Target, a bacterial DUF507 domain-containing protein: MRLKDEQIARLAERLLEGLTAAGLITLKAERGKILDGIRRAVATDIKGEEELEKEAERLLEQTLRSMGSGAGIDRHRMLKMIKDKLAKDRGVVL

Starting nanobody: QVQLQESGGGLVQPGGSLRLSCAASGFTGDLIFESWVRQAPGEGREWVSDIDSDKGSPYYADSVKGRFTIARDNVKNTLYLLMDSLKSDDTAVYYCARLDYDPGRRTLILYWGQGTQVTVSS

Backbone model:
């Protein structure tokens, strides 16, 4: 899923509001700089997840070609197992 | 040098039981799943059961569900298939298969054993 910059900015504002309301952070610096940092972190996380999904799909298709014809491979289950391994290897939370 | 070595096949009467083993050695990749695959004479391969490396969550084909049990011994690095209530339709060569992820090459590698014959006949 690809989010527009405006949607990411809105998500970052909601995250800052939530963290502040929960008492997890206290603003000691300019709000704009903190929002920019959250915005970049969210954008990086979303892009990373999208790239991981594309890679998992590529790897699945290569693997299915090597398995040949046959009954009963659950493609969705295989895709999930591949994605989970890639996420663990790369330190990505899914 | 990687190896998958199956054992435990043989001749058994209908209703009987067998335990197949697949010993793995020499693997350095990140295990994704292990599987049992069978091929009857003149037929395609059938993926009978598999198990996820992380949680050990088993999957079974409808043809064997309730009769077969897959299990992994992480200490011995050995995959098992416990087969109960065997039928003539279960006659096949049974292979273990292992899917690894190589993070250095960003690729998956599928390995196969040599197979072990299971024959269910009166």
């Amino acid at each position: 899923m690809r989010l527009k910059d405006e949607q990411i900015a809105r998500l970052a504002e909601r995250l800052l509001e939530g963290l502040t309301a929960a008492g997890l952070i206290t603003l000691k610096a300019e709000r704009g700089k903190i929002l920019d940092g959250i915005r970049r972190a969210v954008a990086t996380d979303i892009k990373g997840e999208e790239e991981l999904e594309k890679e998992a799909e590529r790897l699945l298709e290569q693997t299915l070609r090597s398995m040949g014809s046959g009954a009963g491979i659950d493609r969705h289950r295989m895709l999930k197992m591949i994605k989970d391994k890639l996420a663990k290897d790369r330190g990505v939370v899914l | 040098q990687v190896q998958l070595q199956e054992s435990g096949g043989g001749l058994v009467q209908p209703g009987g039981s067998l335990r197949l083993s697949c010993a793995a050695s020499g693997f350095t990749g990140d295990l994704i799943f292990e599987s049992w695959v069978r091929q009857a004479p003149g037929e395609g391969r059938e993926w009978v059961s598999d198990i996820d490396s992380d949680k050990g969550s088993p999957y079974y084909a409808d043809s064997v569900k309730g009769r077969f049990t897959i299990a992994r011994d992480n200490v011995k690095n050995t995959l098992y298939l416990l087969m109960d209530s065997l039928k003539s339709d279960d006659t096949a060569v049974y292979y273990c298969a292992r899917l690894d992820y190589d993070p250095g090459r960003r690729t998956l590698i599928l390995y196969w054993g040599q197979g072990t014959q299971v024959t269910v006949s009166s």

The site comprised two helical stretches of the target, Glu55 to Met67 and Arg77 to Asp89, and the loop between them. It combined nonpolar side chains (Leu59, Met67, Ile73, Met78, Met81, Ile82, Leu86) with polar and charged ones. The binder's CDR1 lay against target Met81, CDR2 faced target Arg77, CDR3 reached both helices, and framework Trp47 met the loop.

All structures were modeled, and every effect on binding is a computed estimate that was not checked by experiment. Numbering is sequential along each chain and follows no antibody scheme. Each variant was made from, and compared with, the best binder so far, called the parent, and only variants that came out ahead were carried forward.

D54Y/L99M/R106Y came out level with the parent in the prediction. In CDR2, Asp54 had formed salt bridges with target Lys85 and Lys88, whereas tyrosine only rested against the latter. In CDR3, residue 99 moved from target Thr63 to Ile82, and replacing Arg106 removed both a salt bridge to target Glu55 and a like-charge approach to target Arg90. The binder shifted, and new nonpolar contacts may have offset the lost charge pairs.

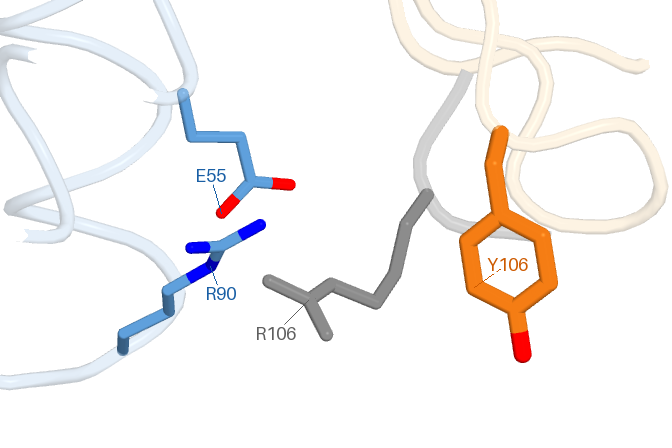
R106Y is shown with target Glu55 and Arg90, with the old side chain gray, the new one orange and target residues blue. Throughout, dashed lines are the polar contacts of just the one model drawn; the description keeps to bonds found in a majority of the models.

L110A, in CDR3, was computed to be neutral. Alanine still touched target Met67, and framework Trp112 joined it there, suggesting that leucine's extra bulk was dispensable.

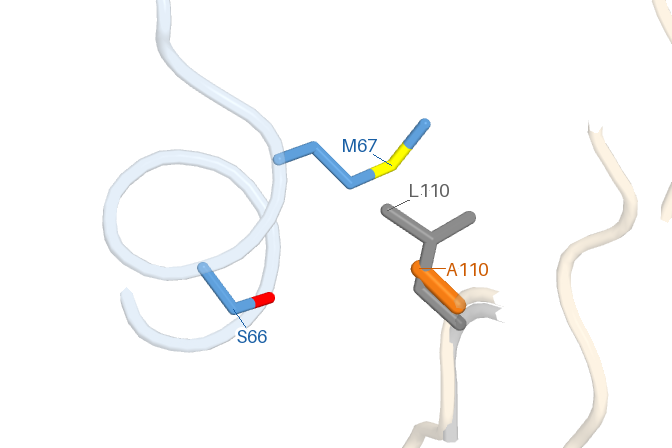
L110A is shown beside target Ser66 and Met67.

The CDR1 variant I32R was expected to be a weaker binder. Ile32 had lain against target Met81 and Lys85, and the variant could not be placed reliably. A positive charge beside that lysine was a plausible cause.

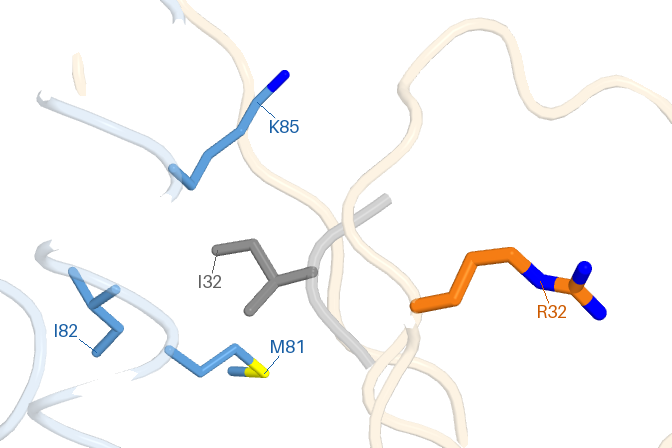
I32R appears with target Met81, Ile82 and Lys85.

F33N/L108T came out ahead in the prediction and became the parent. Both smaller, more polar side chains kept the old partners: target Met78 and Met81 for Asn33 in CDR1, and target Leu59 and Ile82 for Thr108 in CDR3. Elsewhere, framework Arg45 gained a hydrogen bond to the backbone of target Ser66 and binder Arg106 paired with target Asp89, while binder Asp54 lost its salt bridge to target Lys88. The local contacts did not explain the gain, and neither mutation could be credited alone.

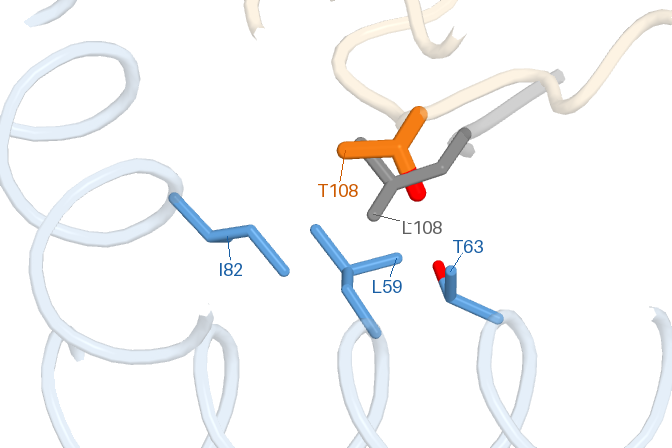
L108T is drawn with target Leu59, Thr63 and Ile82.

With T107R, predicted binding was essentially unchanged. This CDR3 residue only grazed target Leu59, and arginine added no more than a glancing contact with target Gln62, so the new charge found no partner.

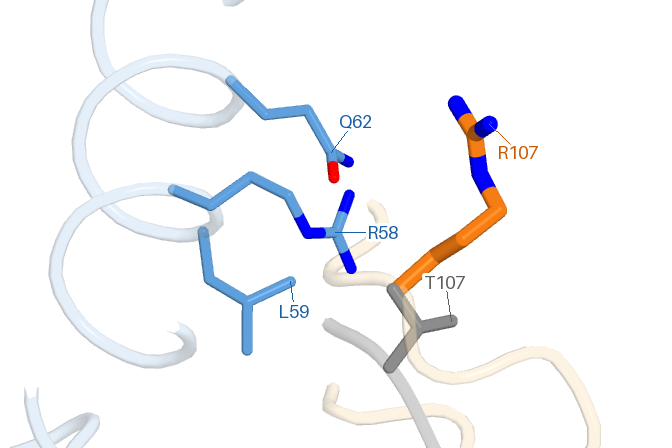
T107R is shown near target Arg58, Leu59 and Gln62.

I32V/N33K/Y59E was computed to be strongly unfavorable, and no reliable complex emerged. In the parent, CDR1 residues 32 and 33 had together covered target Met78, Met81 and Lys85, while Tyr59 in CDR2 leaned on target Arg77. Burying a lysine among methionines may have been costly, although the mutations were not separated.

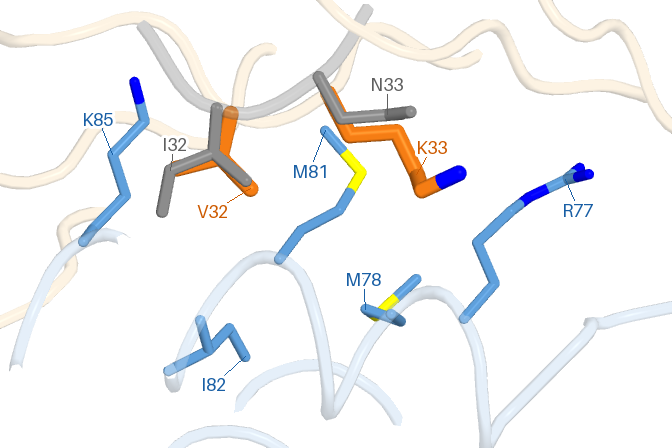
I32V/N33K appears with target Arg77, Met78, Met81, Ile82 and Lys85.

Y59E/R106D came out behind in the prediction. Binder Glu59 stayed against target Arg77 without forming a salt bridge. Binder Asp106 paired with target Arg90, but gave up arginine's bridge to target Asp89 and sat near target Glu55. The charge reversal thus appeared to exchange one repulsion for another, and loss of the tyrosine ring may also have mattered.

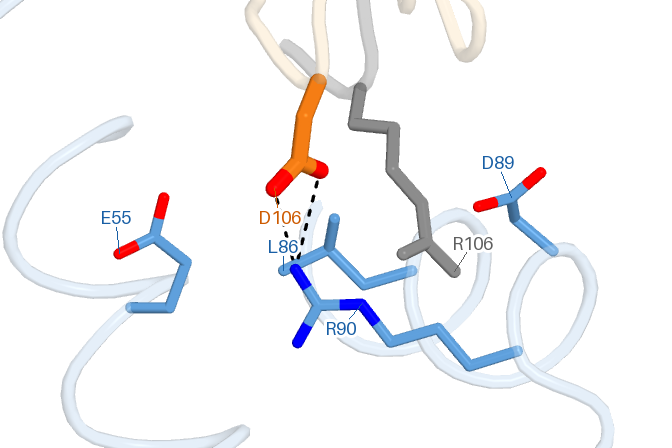
R106D is drawn among target Glu55, Leu86, Asp89 and Arg90.

The CDR3 variant L99V was expected to be a stronger binder and was carried forward. Valine kept leucine's contact with target Thr63. Nearby, binder Thr107 and Thr108 gained hydrogen bonds to target Gln62 and Thr63, respectively, although framework Arg45 lost its bond to target Ser66. The shorter side chain may have let CDR3 settle more closely against the helix.

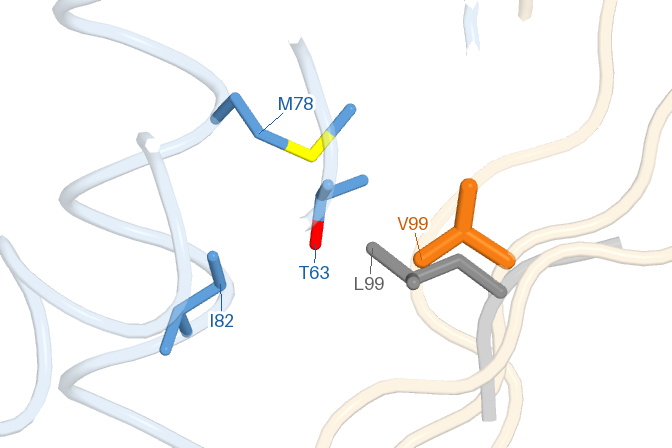
L99V is shown with target Thr63, Met78 and Ile82.

D52N, in CDR2, was computed to be unfavorable. Asparagine preserved the contact with target Met81 but lost aspartate's salt bridge to target Arg77, and binder Tyr59 also left that arginine. Because the two side chains are similar in size, the missing charge was the likely cause in this parent.

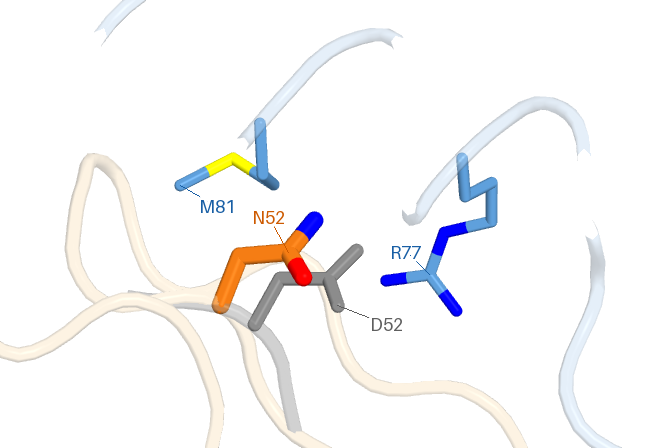
D52N appears beside target Arg77 and Met81.

For N33F/D52N/L110A, the prediction was about the same as for the parent. Binder Asn33 had touched target Met78, whereas phenylalanine also reached target Met67, Ile73 and Met81. Binder residue 52 again lost its salt bridge, and Ala110 kept leucine's contacts with target Ser66 and Met67. Broader nonpolar coverage may have compensated for the lost charge.

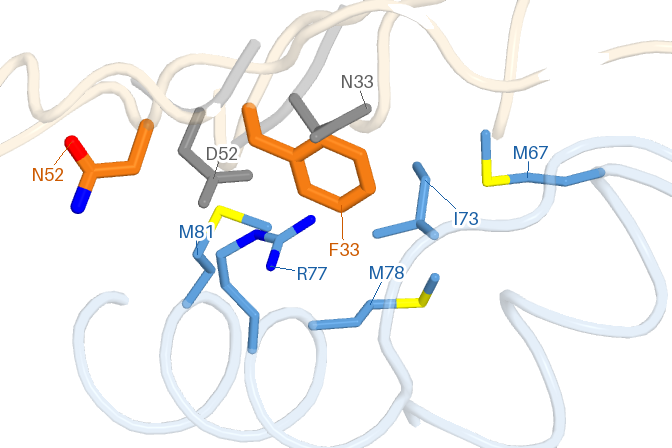
N33F/D52N is drawn with target Met67, Ile73, Arg77, Met78 and Met81.

N33F alone was computed to make little difference. The ring added target Ile73 and Met81 to the existing contact with Met78, but binder Asp52 lost its bridge to target Arg77, suggesting a roughly even trade.

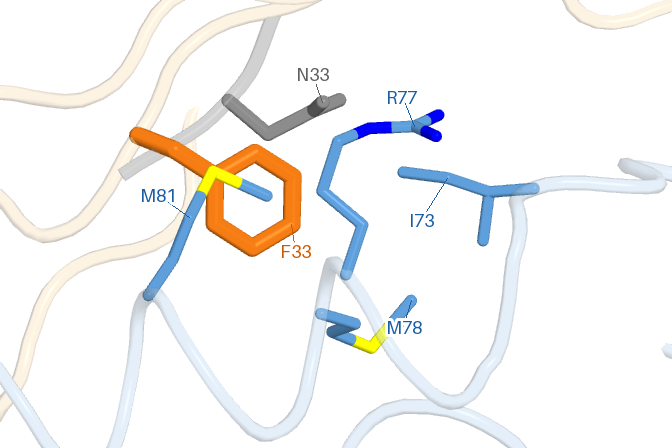
N33F is shown with target Ile73, Arg77, Met78 and Met81.

D50E/Y101N/T108F came out far behind in the prediction, with no dependable placement on the target. Asp50 in CDR2 had paired with target Arg77, and Tyr101 in CDR3 had lain across target Lys85, Leu86 and Asp89, hydrogen bonding to the last. Binder Thr108 had bonded to target Thr63 through a hydroxyl that phenylalanine lacks. Disturbing any of these sites could have been responsible.

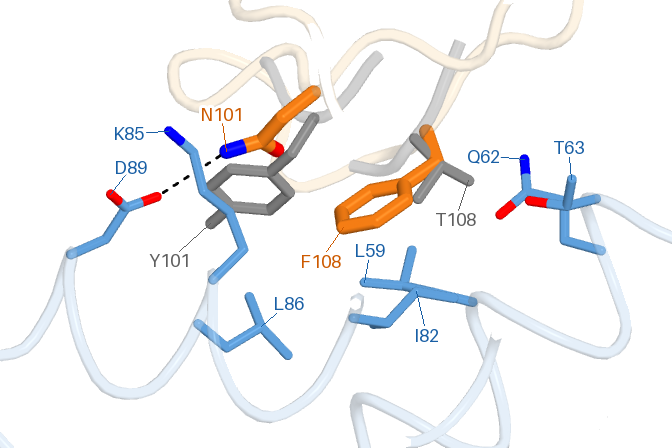
Y101N/T108F appears with target Leu59, Gln62, Thr63, Ile82, Lys85, Leu86 and Asp89.

L31W/D52M was expected to bind about as well as the parent. In CDR1, residue 31 only brushed target Lys85 as either leucine or tryptophan. Binder Met52 lay against target Arg77 and Met78. That arginine lost its salt bridges to binder residues 50 and 52 but gained one to binder Asp54, which may have cushioned the change.

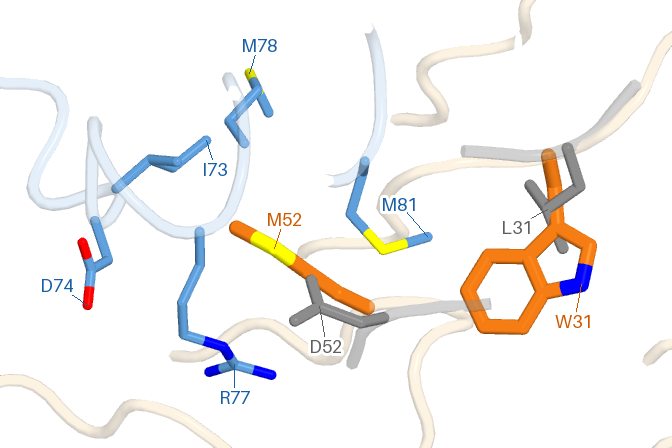
L31W/D52M is drawn with target Ile73, Asp74, Arg77, Met78 and Met81.

N33G/S53A/V99L came out neither ahead nor behind in the prediction. Binder Gly33 gave up the contact with target Met78, and CDR2 residue 53, already marginal, had no consistent partner as alanine. The binder shifted, with Leu99 meeting target Met78 and Ile82 instead of Thr63, perhaps filling in for the side chain removed from CDR1.

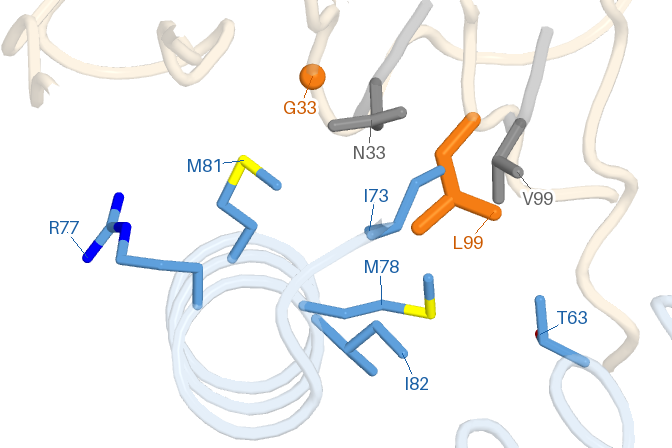
N33G/V99L is shown with target Thr63, Ile73, Arg77, Met78, Met81 and Ile82.

N33F/D52N/D54T was computed to be favorable and became the parent. Binder Phe33 spread across target Met67, Ile73, Met78 and Met81. Binder Asp54 had sat close to the like-charged target Asp84, whereas threonine rested against target Asp84 and Lys88. Binder Asn52 gave up the bridge to target Arg77 and hydrogen bonded to that same aspartate. Since N33F alone had been neutral and D52N alone unfavorable, the mutations probably cooperated, with a less acidic CDR2 better able to approach target Asp84.

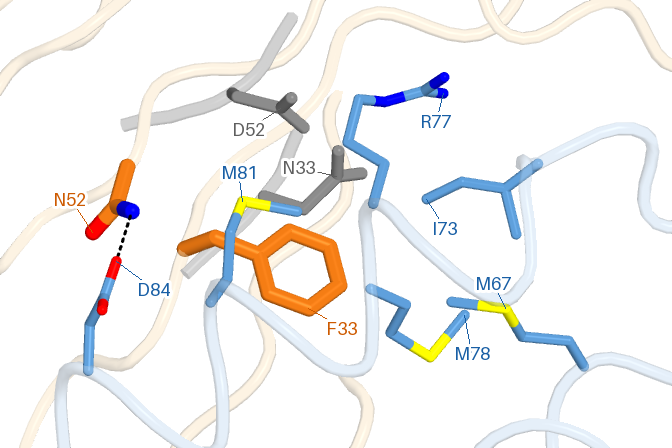
N33F/D52N appears with target Met67, Ile73, Arg77, Met78, Met81 and Asp84.

N52Y was expected to give a weaker binder. Tyrosine lost the hydrogen bond to target Asp84, bonded instead to the backbone of target Asp74, and lay on target Arg77, Met78 and Met81. The binder moved, and its Ile32 left target Ile82 and Lys85, so the ring appeared to be accommodated at the expense of CDR1.

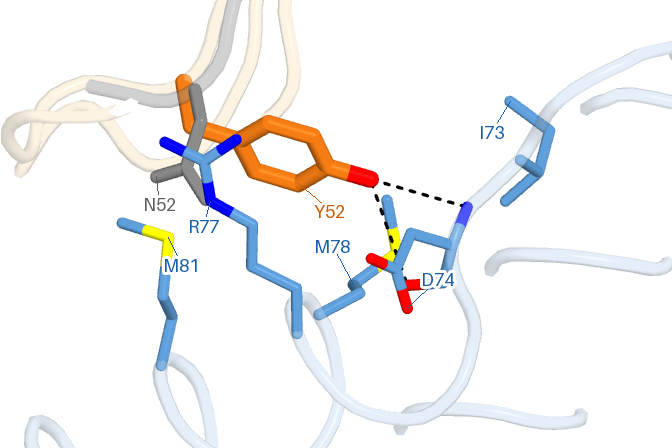
N52Y is shown with target Ile73, Asp74, Arg77, Met78 and Met81, with the old binder superimposed on the new pose.

T54W came out behind in the prediction. Tryptophan touched target Asp84 and Lys88 as threonine had, but binder Asn52 lost its hydrogen bond to the aspartate. The bulky indole may have disturbed that bond without finding a new partner.

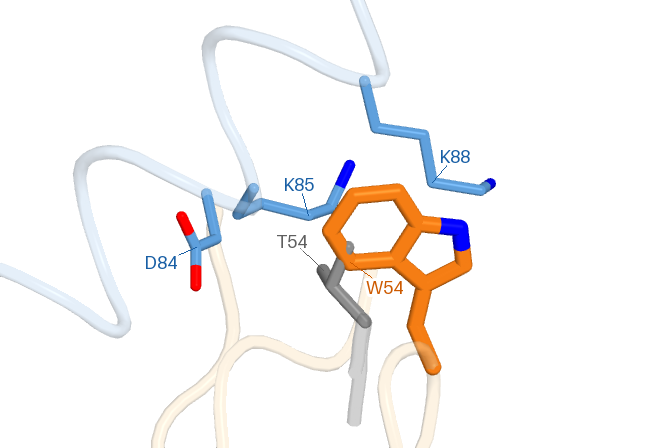
T54W is drawn beside target Asp84, Lys85 and Lys88.

Y101L/T108F was expected to be a much weaker binder and yielded no trustworthy complex. In this parent, Tyr101 had hydrogen bonded to target Glu55 and Thr108 to target Thr63, and both had touched target Leu59. The mutations removed both hydroxyls and added bulk at binder position 108. As these positions were again changed together, their contributions remained unresolved.

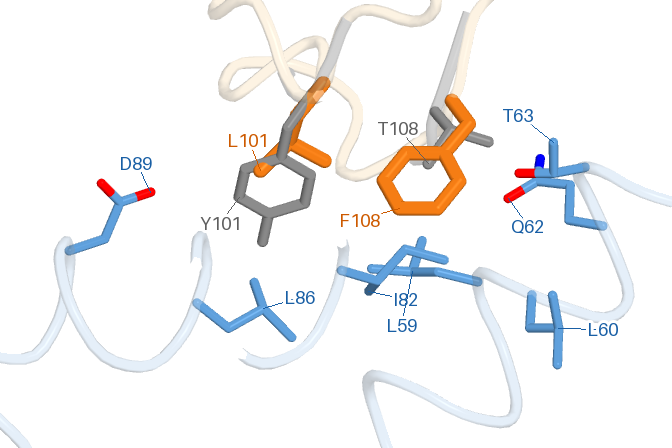
Y101L/T108F appears with target Leu59, Leu60, Gln62, Thr63, Ile82, Leu86 and Asp89.

I32Y/V99M/R106D was computed to be highly unfavorable, and its binding mode was uncertain. Binder Ile32 had fitted against target Met81, Ile82 and Lys85, and binder Val99 against target Thr63, so larger residues may have crowded these sites. Binder Asp106 could not reproduce arginine's salt bridge to target Glu55. Methionine at binder position 99 had been tolerated in another combination, and no single cause could be assigned.

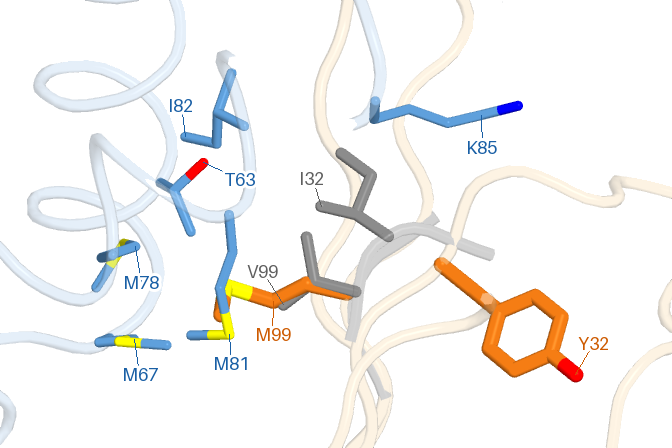
I32Y/V99M is shown with target Thr63, Met67, Met78, Met81, Ile82 and Lys85, with the variant superimposed on the parent's pose.

The best design overall was D52N/D54T/L99V/L108T relative to the start, with residue 33 restored to phenylalanine. It came out far ahead of the starting nanobody in the prediction, although its interface was modeled with only moderate confidence.

Final nanobody: QVQLQESGGGLVQPGGSLRLSCAASGFTGDLIFESWVRQAPGEGREWVSDINSTKGSPYYADSVKGRFTIARDNVKNTLYLLMDSLKSDDTAVYYCARVDYDPGRRTTILYWGQGTQVTVSS

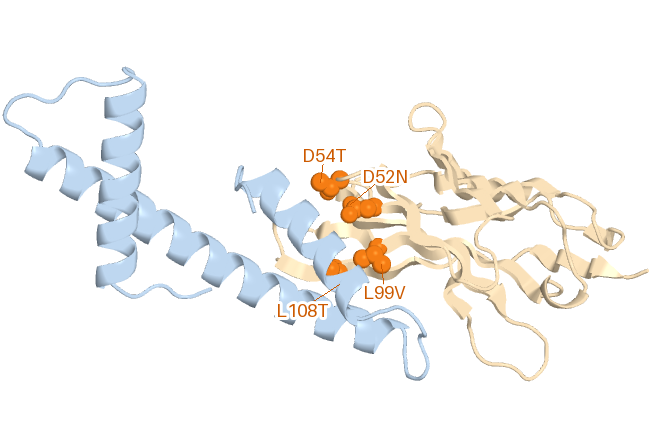
The whole final complex is shown with the target pale blue, the binder pale orange and side chains that differ from the start as orange spheres.

Taken together, the predictions favored a binder that covered the target's methionine-rich patch and surrounded it with compact polar residues. Binder Ile32, Phe33 and Trp47 supplied the nonpolar cover, although asparagine also served at position 33. In CDR2, the preferred arrangement paired Asp50 with target Arg77 and presented small, neutral Asn52 and Thr54 to target Asp84. In CDR3, it combined a short Val99 and a hydrogen-bonding Thr108 at target Thr63 with Tyr101 and Arg106 facing target Glu55. Binder positions 31, 53, 107 and 110 tolerated the substitutions tried.

The predictions disfavored arginine at binder position 32, large aromatics in place of Asn52 or Thr54, and asparagine at 52 without accompanying changes. Lysine at 33, glutamate at 59, aspartate at 106, phenylalanine at 108 and replacements of Tyr101 appeared only in unfavorable combinations, as did changes of Ile32 to valine or tyrosine and of Asp50 to glutamate, so the case against each was less certain.